# Nanobody substitutions at an S1 domain interface

The target is the S1 motif domain of polyribonucleotide nucleotidyltransferase from Coxiella burnetii.

Target sequence: GKVYEGTVVKITDFGAFVQILPNTQGLVHISQIAQERVENVRDYLEEGQVIRVKVIEIDRQGRVRLSMK

Starting nanobody, numbered sequentially along its chain: EVQLLESGGGEVQPGGSLRLSCAASGFTISDYHLSWYRQAPGKQREWVSVILTTGMTFYAESVKGRFTISRDNAKNTLYLQMSSLRAEDTAVYYCVRQYPYVGLRDKRGRNYWGQGTLVTVKP

A model of the two together, with the target as the first chain:
């Protein structure tokens, strides 16, 4: 549950990759961008944007999952 | 009144270097995340680099290793040191004060943008 100020580095159809530390990126899944349904990631986010994100999970492959909720 | 005034652009040969400056007024630069963006003719605006209030820096992959963002808090000035310049780096470069996004459907960028400074890398 740790909160970071992260920088959006890549937008995809299913979410956004966000750099939270110099050597760590995580994924904000499209379902984790806002309380309402998000149909297009780019309606909410763009590359270079600094956002607040919370770490919700680190999976067994070490992939970091993030939330803006 | 918030103002961002970029300078240091110009023409340069491939492989050359330039330092861009962004003089800020109306706010203290260390209180805000600050970025550089660029826009080449006929292309969409592209993020280049950011320096966070903490001093942590991040770069777009296309410029990593060649560009360095920094700030001088005493002069209230943001810099972009550019080296190993390529034709693809030709663009108007903008200094930007970031506003945190809060998850609203419509983007609420109260980002403040400078007027831009042109960098031309000769083919």
């Amino acid at each position: 549950g740790k909160v970071y100020e992260g920088t959006v580095v890549k937008i995809t159809d299913f979410g956004a990759f966000v750099q939270i530390l110099p050597n760590t990126q995580g994924l904000v899944h499209i379902s984790q961008i806002a309380q309402e349904r998000v149909e297009n990631v780019r309606d909410y986010l763009e590359e270079g944007q600094v956002i607040r994100v919370k770490v919700i999970e680190i999976d067994r492959q070490g992939r970091v999952r993030l939330s803006m909720k | 009144e918030v103002q961002l005034l970029e300078s240091g652009g110009g023409e340069v040969q491939p492989g050359g270097s330039l330092r861009l400056s962004c003089a800020a007024s109306g706010f203290t630069i260390s209180d805000y995340h600050l970025s550089w963006y660029r826009q080449a003719p006929g292309k969409q605006r592209e993020w280049v680099s950011v320096i966070l209030t903490t001093g942590m820096t991040f770069y777009a992959e296309s410029v990593k290793g060649r560009f360095t963002i920094s700030r001088d808090n005493a002069k209230n000035t943001l810099y972009l040191q550019m080296s190993s310049l390529r034709a693809e780096d030709t663009a108007v470069y903008y200094c930007v004060r970031q506003y945190p996004y809060v998850g609203l459907r419509d983007k609420r960028g109260r980002n403040y943008w400078g007027q831009g400074t042109l960098v031309t890398v000769k083919p």

All structures and outcomes here are computed by a structural model, so they are plausible predictions that no measurement has checked.

## The base of CDR3 and the CDR2 face

How does Q98→G affect recognition of the target, given that the binder's Q98, in CDR3, hydrogen-bonds to the backbone of target G48? Predicted recognition suffers greatly, and the starting design remains the baseline. The variant cannot be placed reliably on the target. Glycine has no side chain to make that bond, so an anchor is probably lost, and the loop may also loosen.

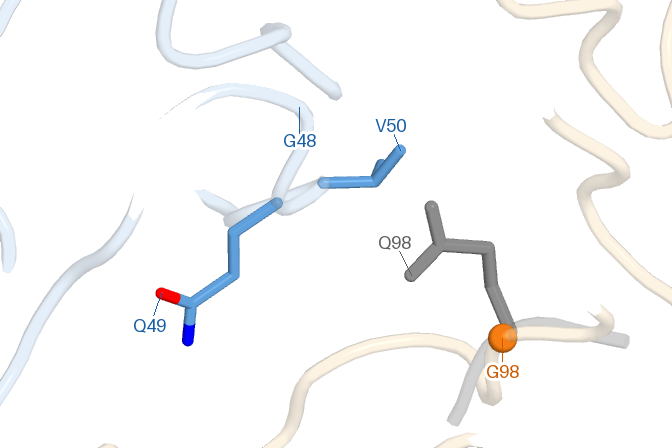
Q98→G beside target G48, Q49 and V50, with the old side chain in gray, the new residue in orange and target residues in blue. Here and below, any dashes link polar atoms that lie close in one sampled model; a bond that most other predictions lack is treated as absent in the text.

In CDR2, F58 rests against target Q19 and L21. Is the binder worse after F58→L? No, it is predicted to bind better and becomes the baseline. L58 keeps Q19 and trades L21 for target T7, suggesting that a smaller side chain fits more easily against these strands.

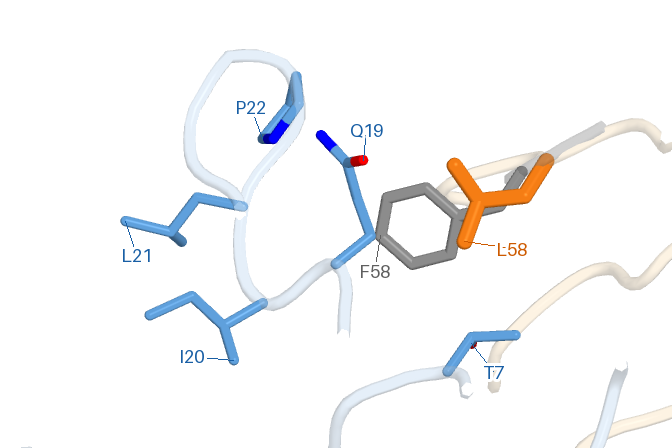
F58→L with target T7, Q19 and L21.

L52, also in CDR2, only grazes target E5, T7 and V50. Is the L52→F version a better binder than the baseline? No, it is modelled as a poorer one and is dropped. F52 lies against target G6 and T7, while binder Q98 gains target V50 and binder P100 gains target E5. These added contacts do not explain the decline, though the rigid ring may fit awkwardly.

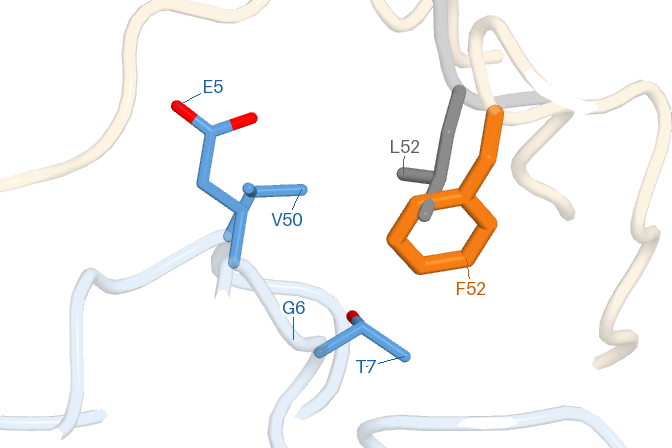
L52→F with target E5, G6, T7 and V50.

Binder L58 touches target T7 and Q19. In CDR3, Y101 hydrogen-bonds to the backbone of target Y44 and touches Y44, L45 and Q49, while binder K107 skims target D43. What do L58→N, Y101→N and K107→Q do to recognition? It is predicted to improve, and all three enter the baseline.

N58 keeps both neighbours and adds a hydrogen bond to T7, whose hydroxyl suits an amide. N101 retains the Y44 bond, touches target I51 and bonds backbone to backbone with target V50, while Q107 has no lasting contact. Binder W47 gains target V9, and binder D106 forms a backbone bond with target D43. The added hydrogen bonds may help, but no single substitution can take the credit.

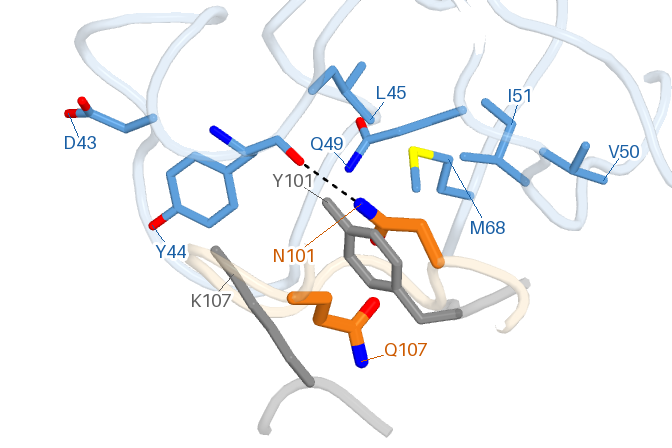
Y101→N and K107→Q with target D43, Y44, V50 and I51.

The binder's own V50, in CDR2, sits against target T7. Does V50→S make a worse binder? Yes, modelled binding is weaker, so valine stays. Serine only brushes target T7 and G48. Despite some new packing elsewhere, binder L52 loses target V50, Q98 loses a hydrogen bond to that residue's backbone, and D106 loses its bond to target D43. Valine's branched, nonpolar shape probably helps seat this face.

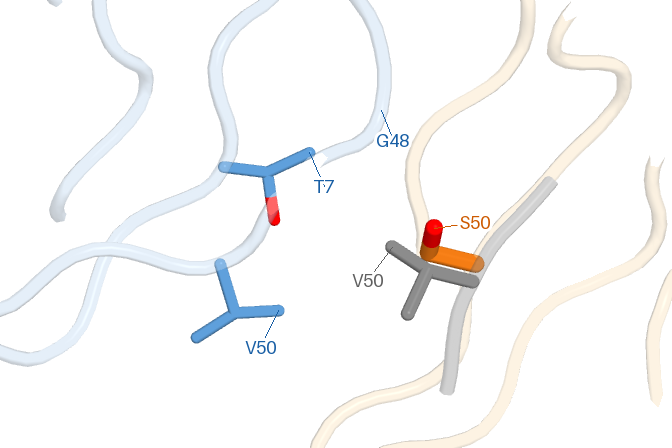
Binder V50→S with target T7, G48 and V50.

## CDR3 and the target's loops

Binder D106 shares a backbone hydrogen bond with target D43. Does the D106→G version bind better than the baseline? No, the two are predicted to be on par, and the baseline stands. G106 makes the same bond, which needs no side chain, and that may be why little changes.

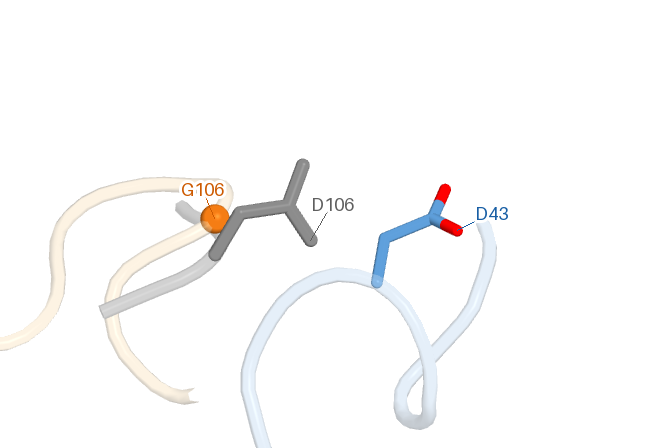
D106→G with target D43.

M56 in CDR2 covers target L21 and P22, while binder N101 bonds to the backbones of target Y44 and V50 and touches I51. How does recognition respond to M56→W with N101→S? It suffers in the prediction, and neither is kept. W56 retains both partners, but S101 only skims target V50, I51 and R52, and binder D106 loses its bond to target D43. The missing hydrogen bonds may matter, although this step does not separate the substitutions.

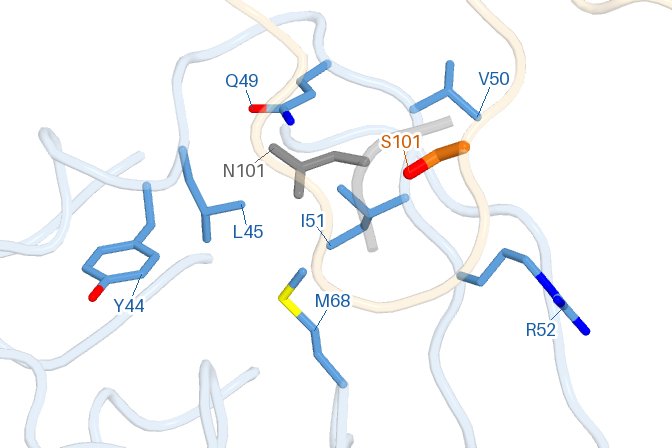
N101→S with target Y44, V50, I51 and R52.

With binder M56 still on target L21 and P22, and binder D106 bonded to target D43, is the design worse after M56→W and D106→N? No, it is expected to bind about the same, and the baseline is unchanged. W56 touches P22, and N106 preserves the backbone bond. Tryptophan seems tolerable here, which points to N101→S as the likelier problem in the previous step.

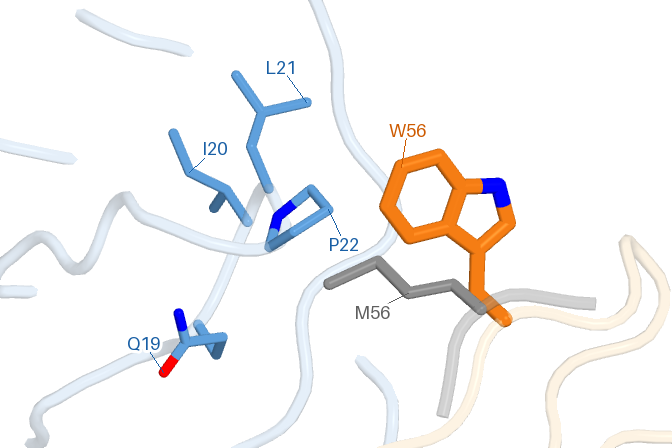
M56→W with target Q19, I20, L21 and P22.

Binder Y99 scarcely reaches target V50, whereas N101 engages target Y44, V50 and I51. Is the version with Y99→N and N101→Y a better binder? Yes, it is predicted to be the better one and becomes the baseline. Neither new residue holds a steady contact with the target, so the contacts leave this gain unexplained.

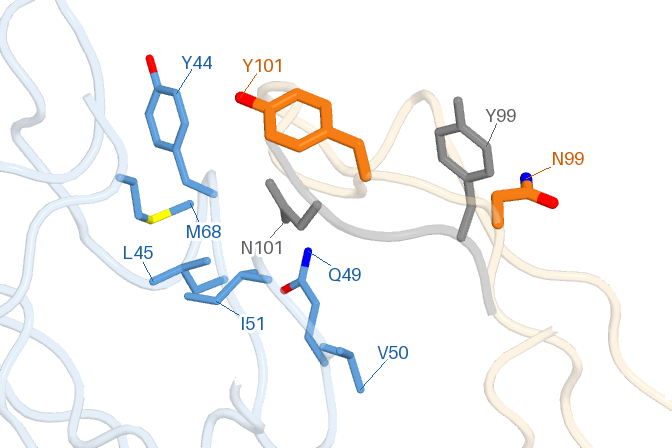
N101→Y and Y99→N with target Y44, Q49, V50 and I51.

Binder Q98 now hydrogen-bonds to the backbones of target G48 and V50, while binder V102 has no regular partner. What is the effect of Q98→H and V102→S on recognition? Computed recognition suffers badly, and both are discarded. H98 merely grazes G48, S102 finds no partner, and binder D106 loses its bond to target D43. As with glycine earlier, losing glutamine's amide is a plausible cause, though S102 may contribute.

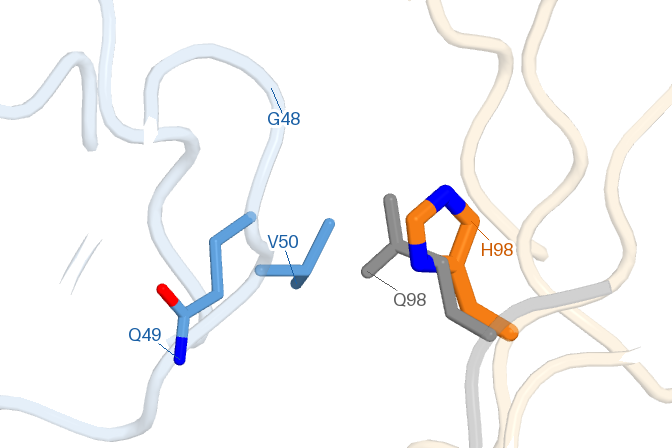
Q98→H with target G48, Q49 and V50.

## The binding loops along the target's strands

Binder L52 leans on target V50, while L34 in CDR1 and V102 in CDR3 make no lasting contact. Is the binder worse after L34→M, L52→E and V102→P? Yes, it is predicted to bind worse, and none is kept. M34 stays out of contact, E52 keeps V50 and hydrogen-bonds to target T7, and P102 meets target Q49 and I51. A negative charge near target E5 or a stiffer CDR3 could outweigh these gains, but the cause is unresolved.

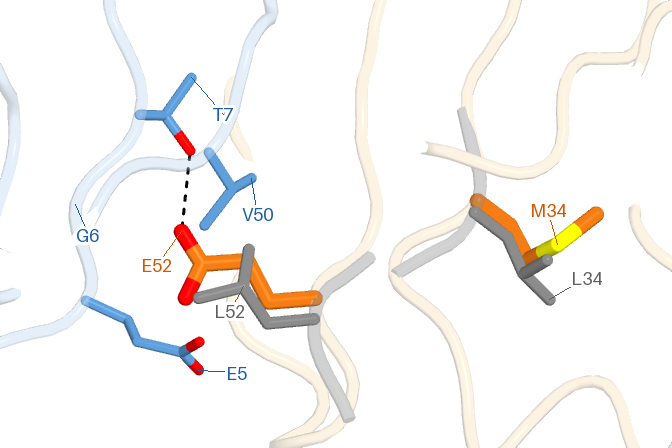
L52→E and L34→M with target E5, G6, T7 and V50.

Binder D106 bonds to the backbone of target D43, but this brings their negative charges close together. Binder Q107 has no steady partner. Do D106→G and Q107→K give a better binder than the baseline? Yes, modelled binding is better, and both are carried forward.

The binder shifts on the target, leaving G106 just brushing target R52 and K107 without a stable contact. Binder R105 gives up its salt bridge to D43 and its contact with target Y44. In exchange, binder V102 settles on target I51 and pairs with the backbone of R52, and binder L104 reaches target V3. Less repulsion and more flexibility may allow this arrangement, but D106→G alone made little difference on an earlier baseline, so glycine cannot simply be credited.

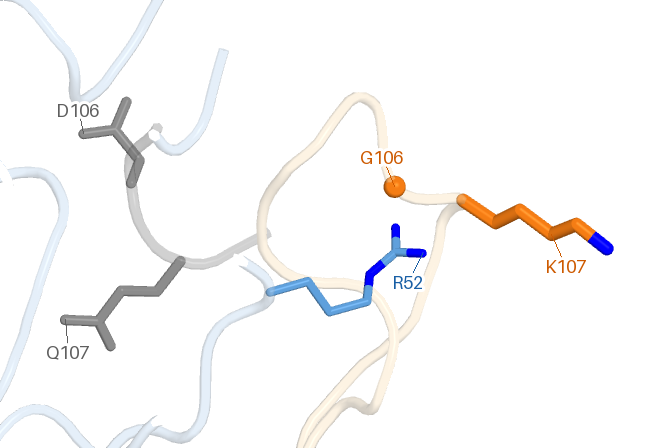
D106→G and Q107→K near target R52, with the old binder laid onto the new pose.

Binder L52 touches target E5 and V50, the G103 backbone bonds to target R52, and R105 skims target R52 and M68. How do L52→M, G103→T and R105→K affect recognition? Predicted recognition falls sharply, so the baseline stays. M52 keeps its partners, but the binder moves, T103 loses contact, and K105 only brushes target A34, E36 and Y44. Binder V102 leaves target I51 and R52, and L104 leaves target V3, although R108 gains target Q49. One possibility is that the loop needs a backbone shape that glycine adopts more readily than threonine.

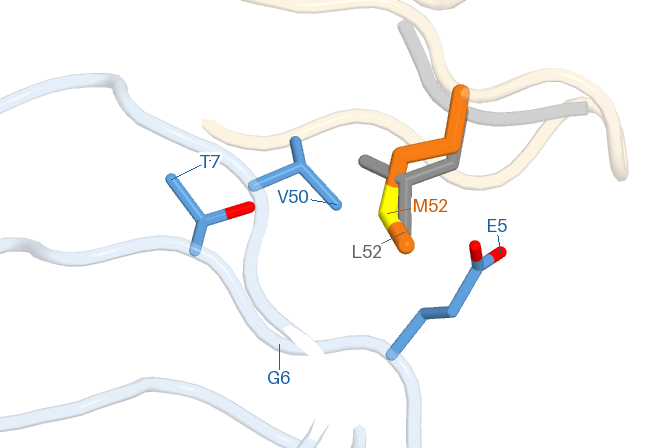
L52→M with target E5, G6, T7 and V50.

Binder T53 lightly touches target E5, as binder Y101 does target R52. Is binding worse after T53→A and Y101→F? Yes, it is computed to be far worse, and neither is retained. A53 has no steady contact and F101 still grazes R52, yet binder L104 loses target V53, K54 and its backbone bond with M68. Both substitutions remove a hydroxyl, and either group might support loop shape indirectly.

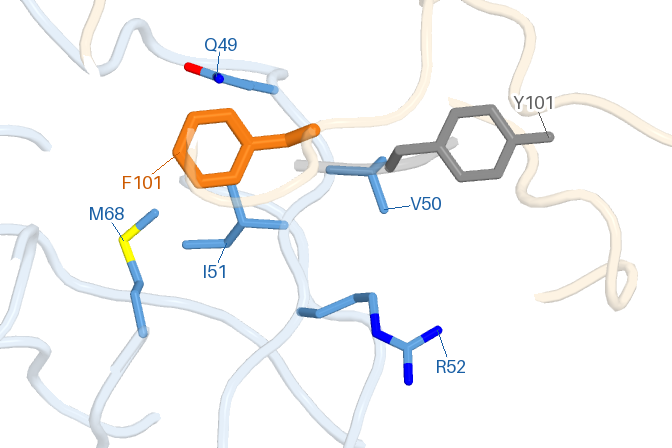
Y101→F with target Q49, V50, I51, R52 and M68.

## CDR1 and its neighbours

H33 in CDR1 hydrogen-bonds to target E5 and rests on target V50, while binder G106 barely reaches target R52. Is the version with H33→K and G106→E the better binder? No, it is predicted to be much poorer and is set aside. No reliable bound arrangement emerges. Lysine could complement E5's charge but may be unable to replace the ring's packing, and glutamate may disturb CDR3.

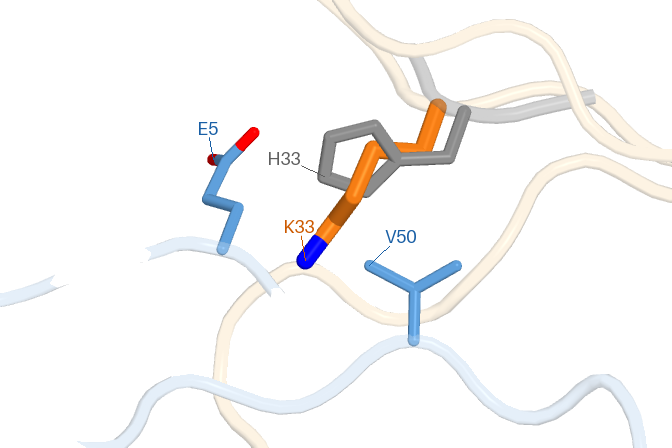
H33→K with target E5 and V50.

Binder H33 and L52 both contact target E5 and V50. What happens to recognition with H33→N and L52→F? It suffers severely in the model, and the baseline holds. Again the binder has no dependable placement. L52→F was already unfavorable alone, so the loss cannot be assigned wholly to position 33, though changing both probably disrupts their shared patch.

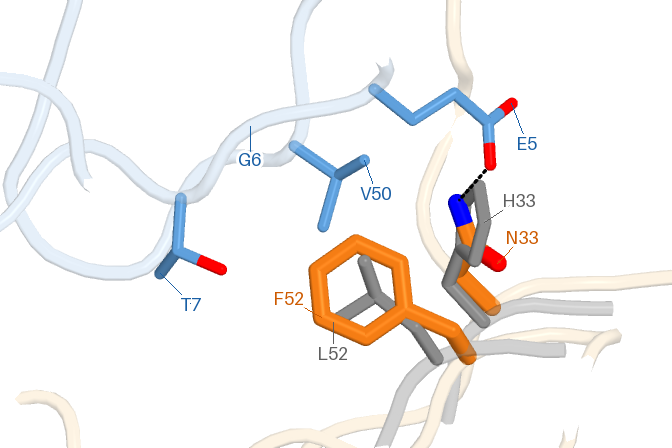
L52→F and H33→N with target E5, G6, T7 and V50.

## The middle of CDR3

Binder V102 lies against target I51 and pairs with the backbone of R52. Does V102→I leave the binder worse off? No, predicted binding is about the same, and valine stays. I102 makes the same contacts, suggesting room for a slightly larger branched side chain but no benefit from it.

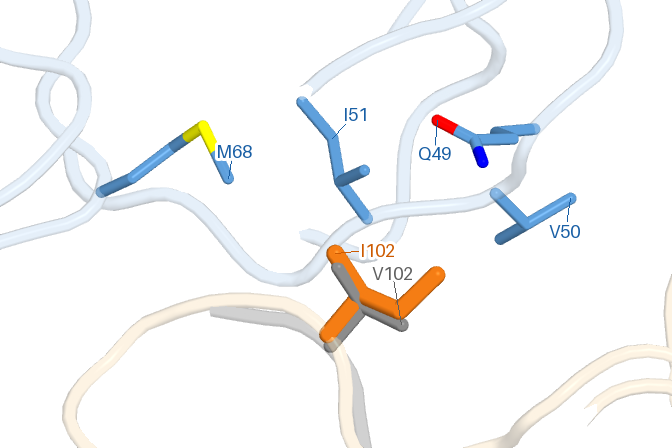
V102→I with target Q49, V50, I51 and M68.

Binder L52 touches target E5 and V50, and T53 grazes E5. Binder L104 nestles among target V3, R52, V53, K54 and M68, with a backbone bond to M68. Do L52→M, T53→I and L104→P make a better binder? No, it is expected to be far poorer, and all three are dropped.

The binder shifts: M52 touches target G6 and V50, I53 has no steady partner, P104 only skims target I33 and A34, and V102 loses its bond to target R52. Proline lacks both leucine's reach and a backbone NH, making it a likely contributor, although its effect is not isolated.

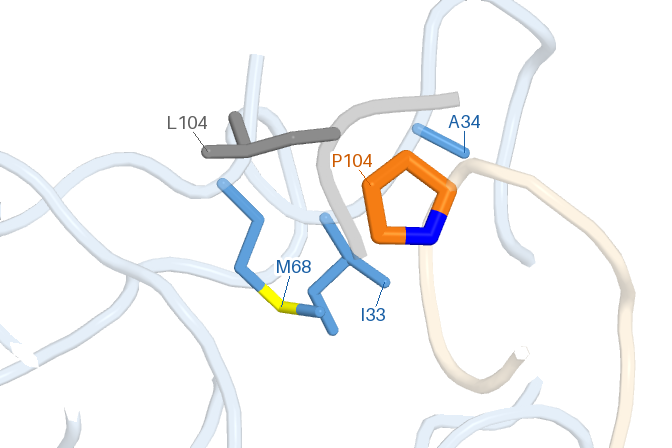
L104→P near target I33, A34 and M68, with the old binder laid onto the new pose.

Binder M56 covers target L21 and P22, and V102 holds target I51 and R52. How well is the target recognised after M56→R and V102→F? Predicted recognition is much worse, and neither is adopted. R56 trades its packing for a hydrogen bond to the backbone of target I20, while F102 moves to target E46 and Q49. Binder L52 loses target E5, and L104 loses target V3 and R52. Charge on a nonpolar patch, an oversized ring, or both may be responsible.

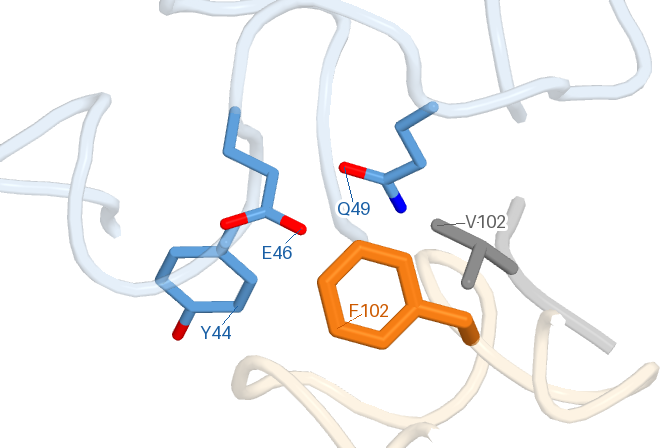
V102→F near target Y44, E46 and Q49, with the old binder laid onto the new pose.

## The whole interface

The best design in the series differs from the start by F58→N, Y99→N and D106→G, with Y101 and K107 back as they began. It is predicted to bind far better than the start, and its interface is modelled with confidence.

Final sequence: EVQLLESGGGEVQPGGSLRLSCAASGFTISDYHLSWYRQAPGKQREWVSVILTTGMTNYAESVKGRFTISRDNAKNTLYLQMSSLRAEDTAVYYCVRQNPYVGLRGKRGRNYWGQGTLVTVKP

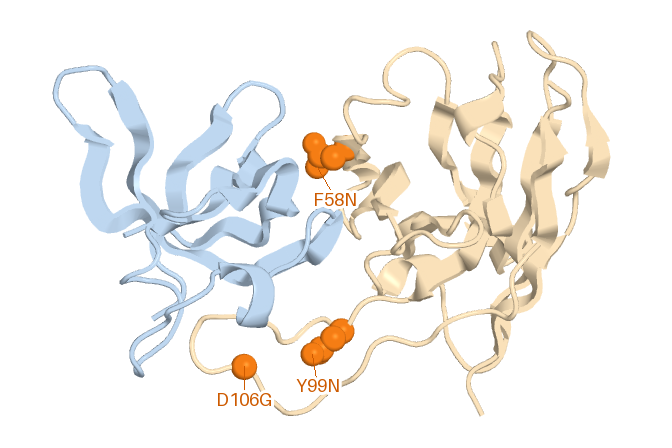
The final complex, with the target in pale blue, the binder in pale orange and the side chains that differ from the start as orange spheres.

The predictions favor polar anchors on the binder: glutamine at 98 for the backbones of target G48 and V50, histidine at 33 for target E5 and V50, and a compact residue at 58, where asparagine bonds to target T7. Around them they favor moderately sized nonpolar side chains, with binder V50 on target T7, L52 on target E5 and V50, and M56 on target L21 and P22. The framework also takes part, though these positions were never varied: Y37 meets target E46 and E47, R45 forms a salt bridge with E46, and W47 covers target T7, V9, E47 and G48.

In CDR3, the predictions favor valine or isoleucine at 102, glycine at 103 and leucine at 104, which together combine nonpolar packing with backbone bonds to target R52 and M68. They disfavor glycine at binder position 98, serine at 50 and phenylalanine at 52. Less certainly, because the substitutions came in groups, they argue against replacing H33, putting charge at 52 or 56, stripping the hydroxyls from T53 and Y101 together, and crowding or stiffening positions 102 to 104.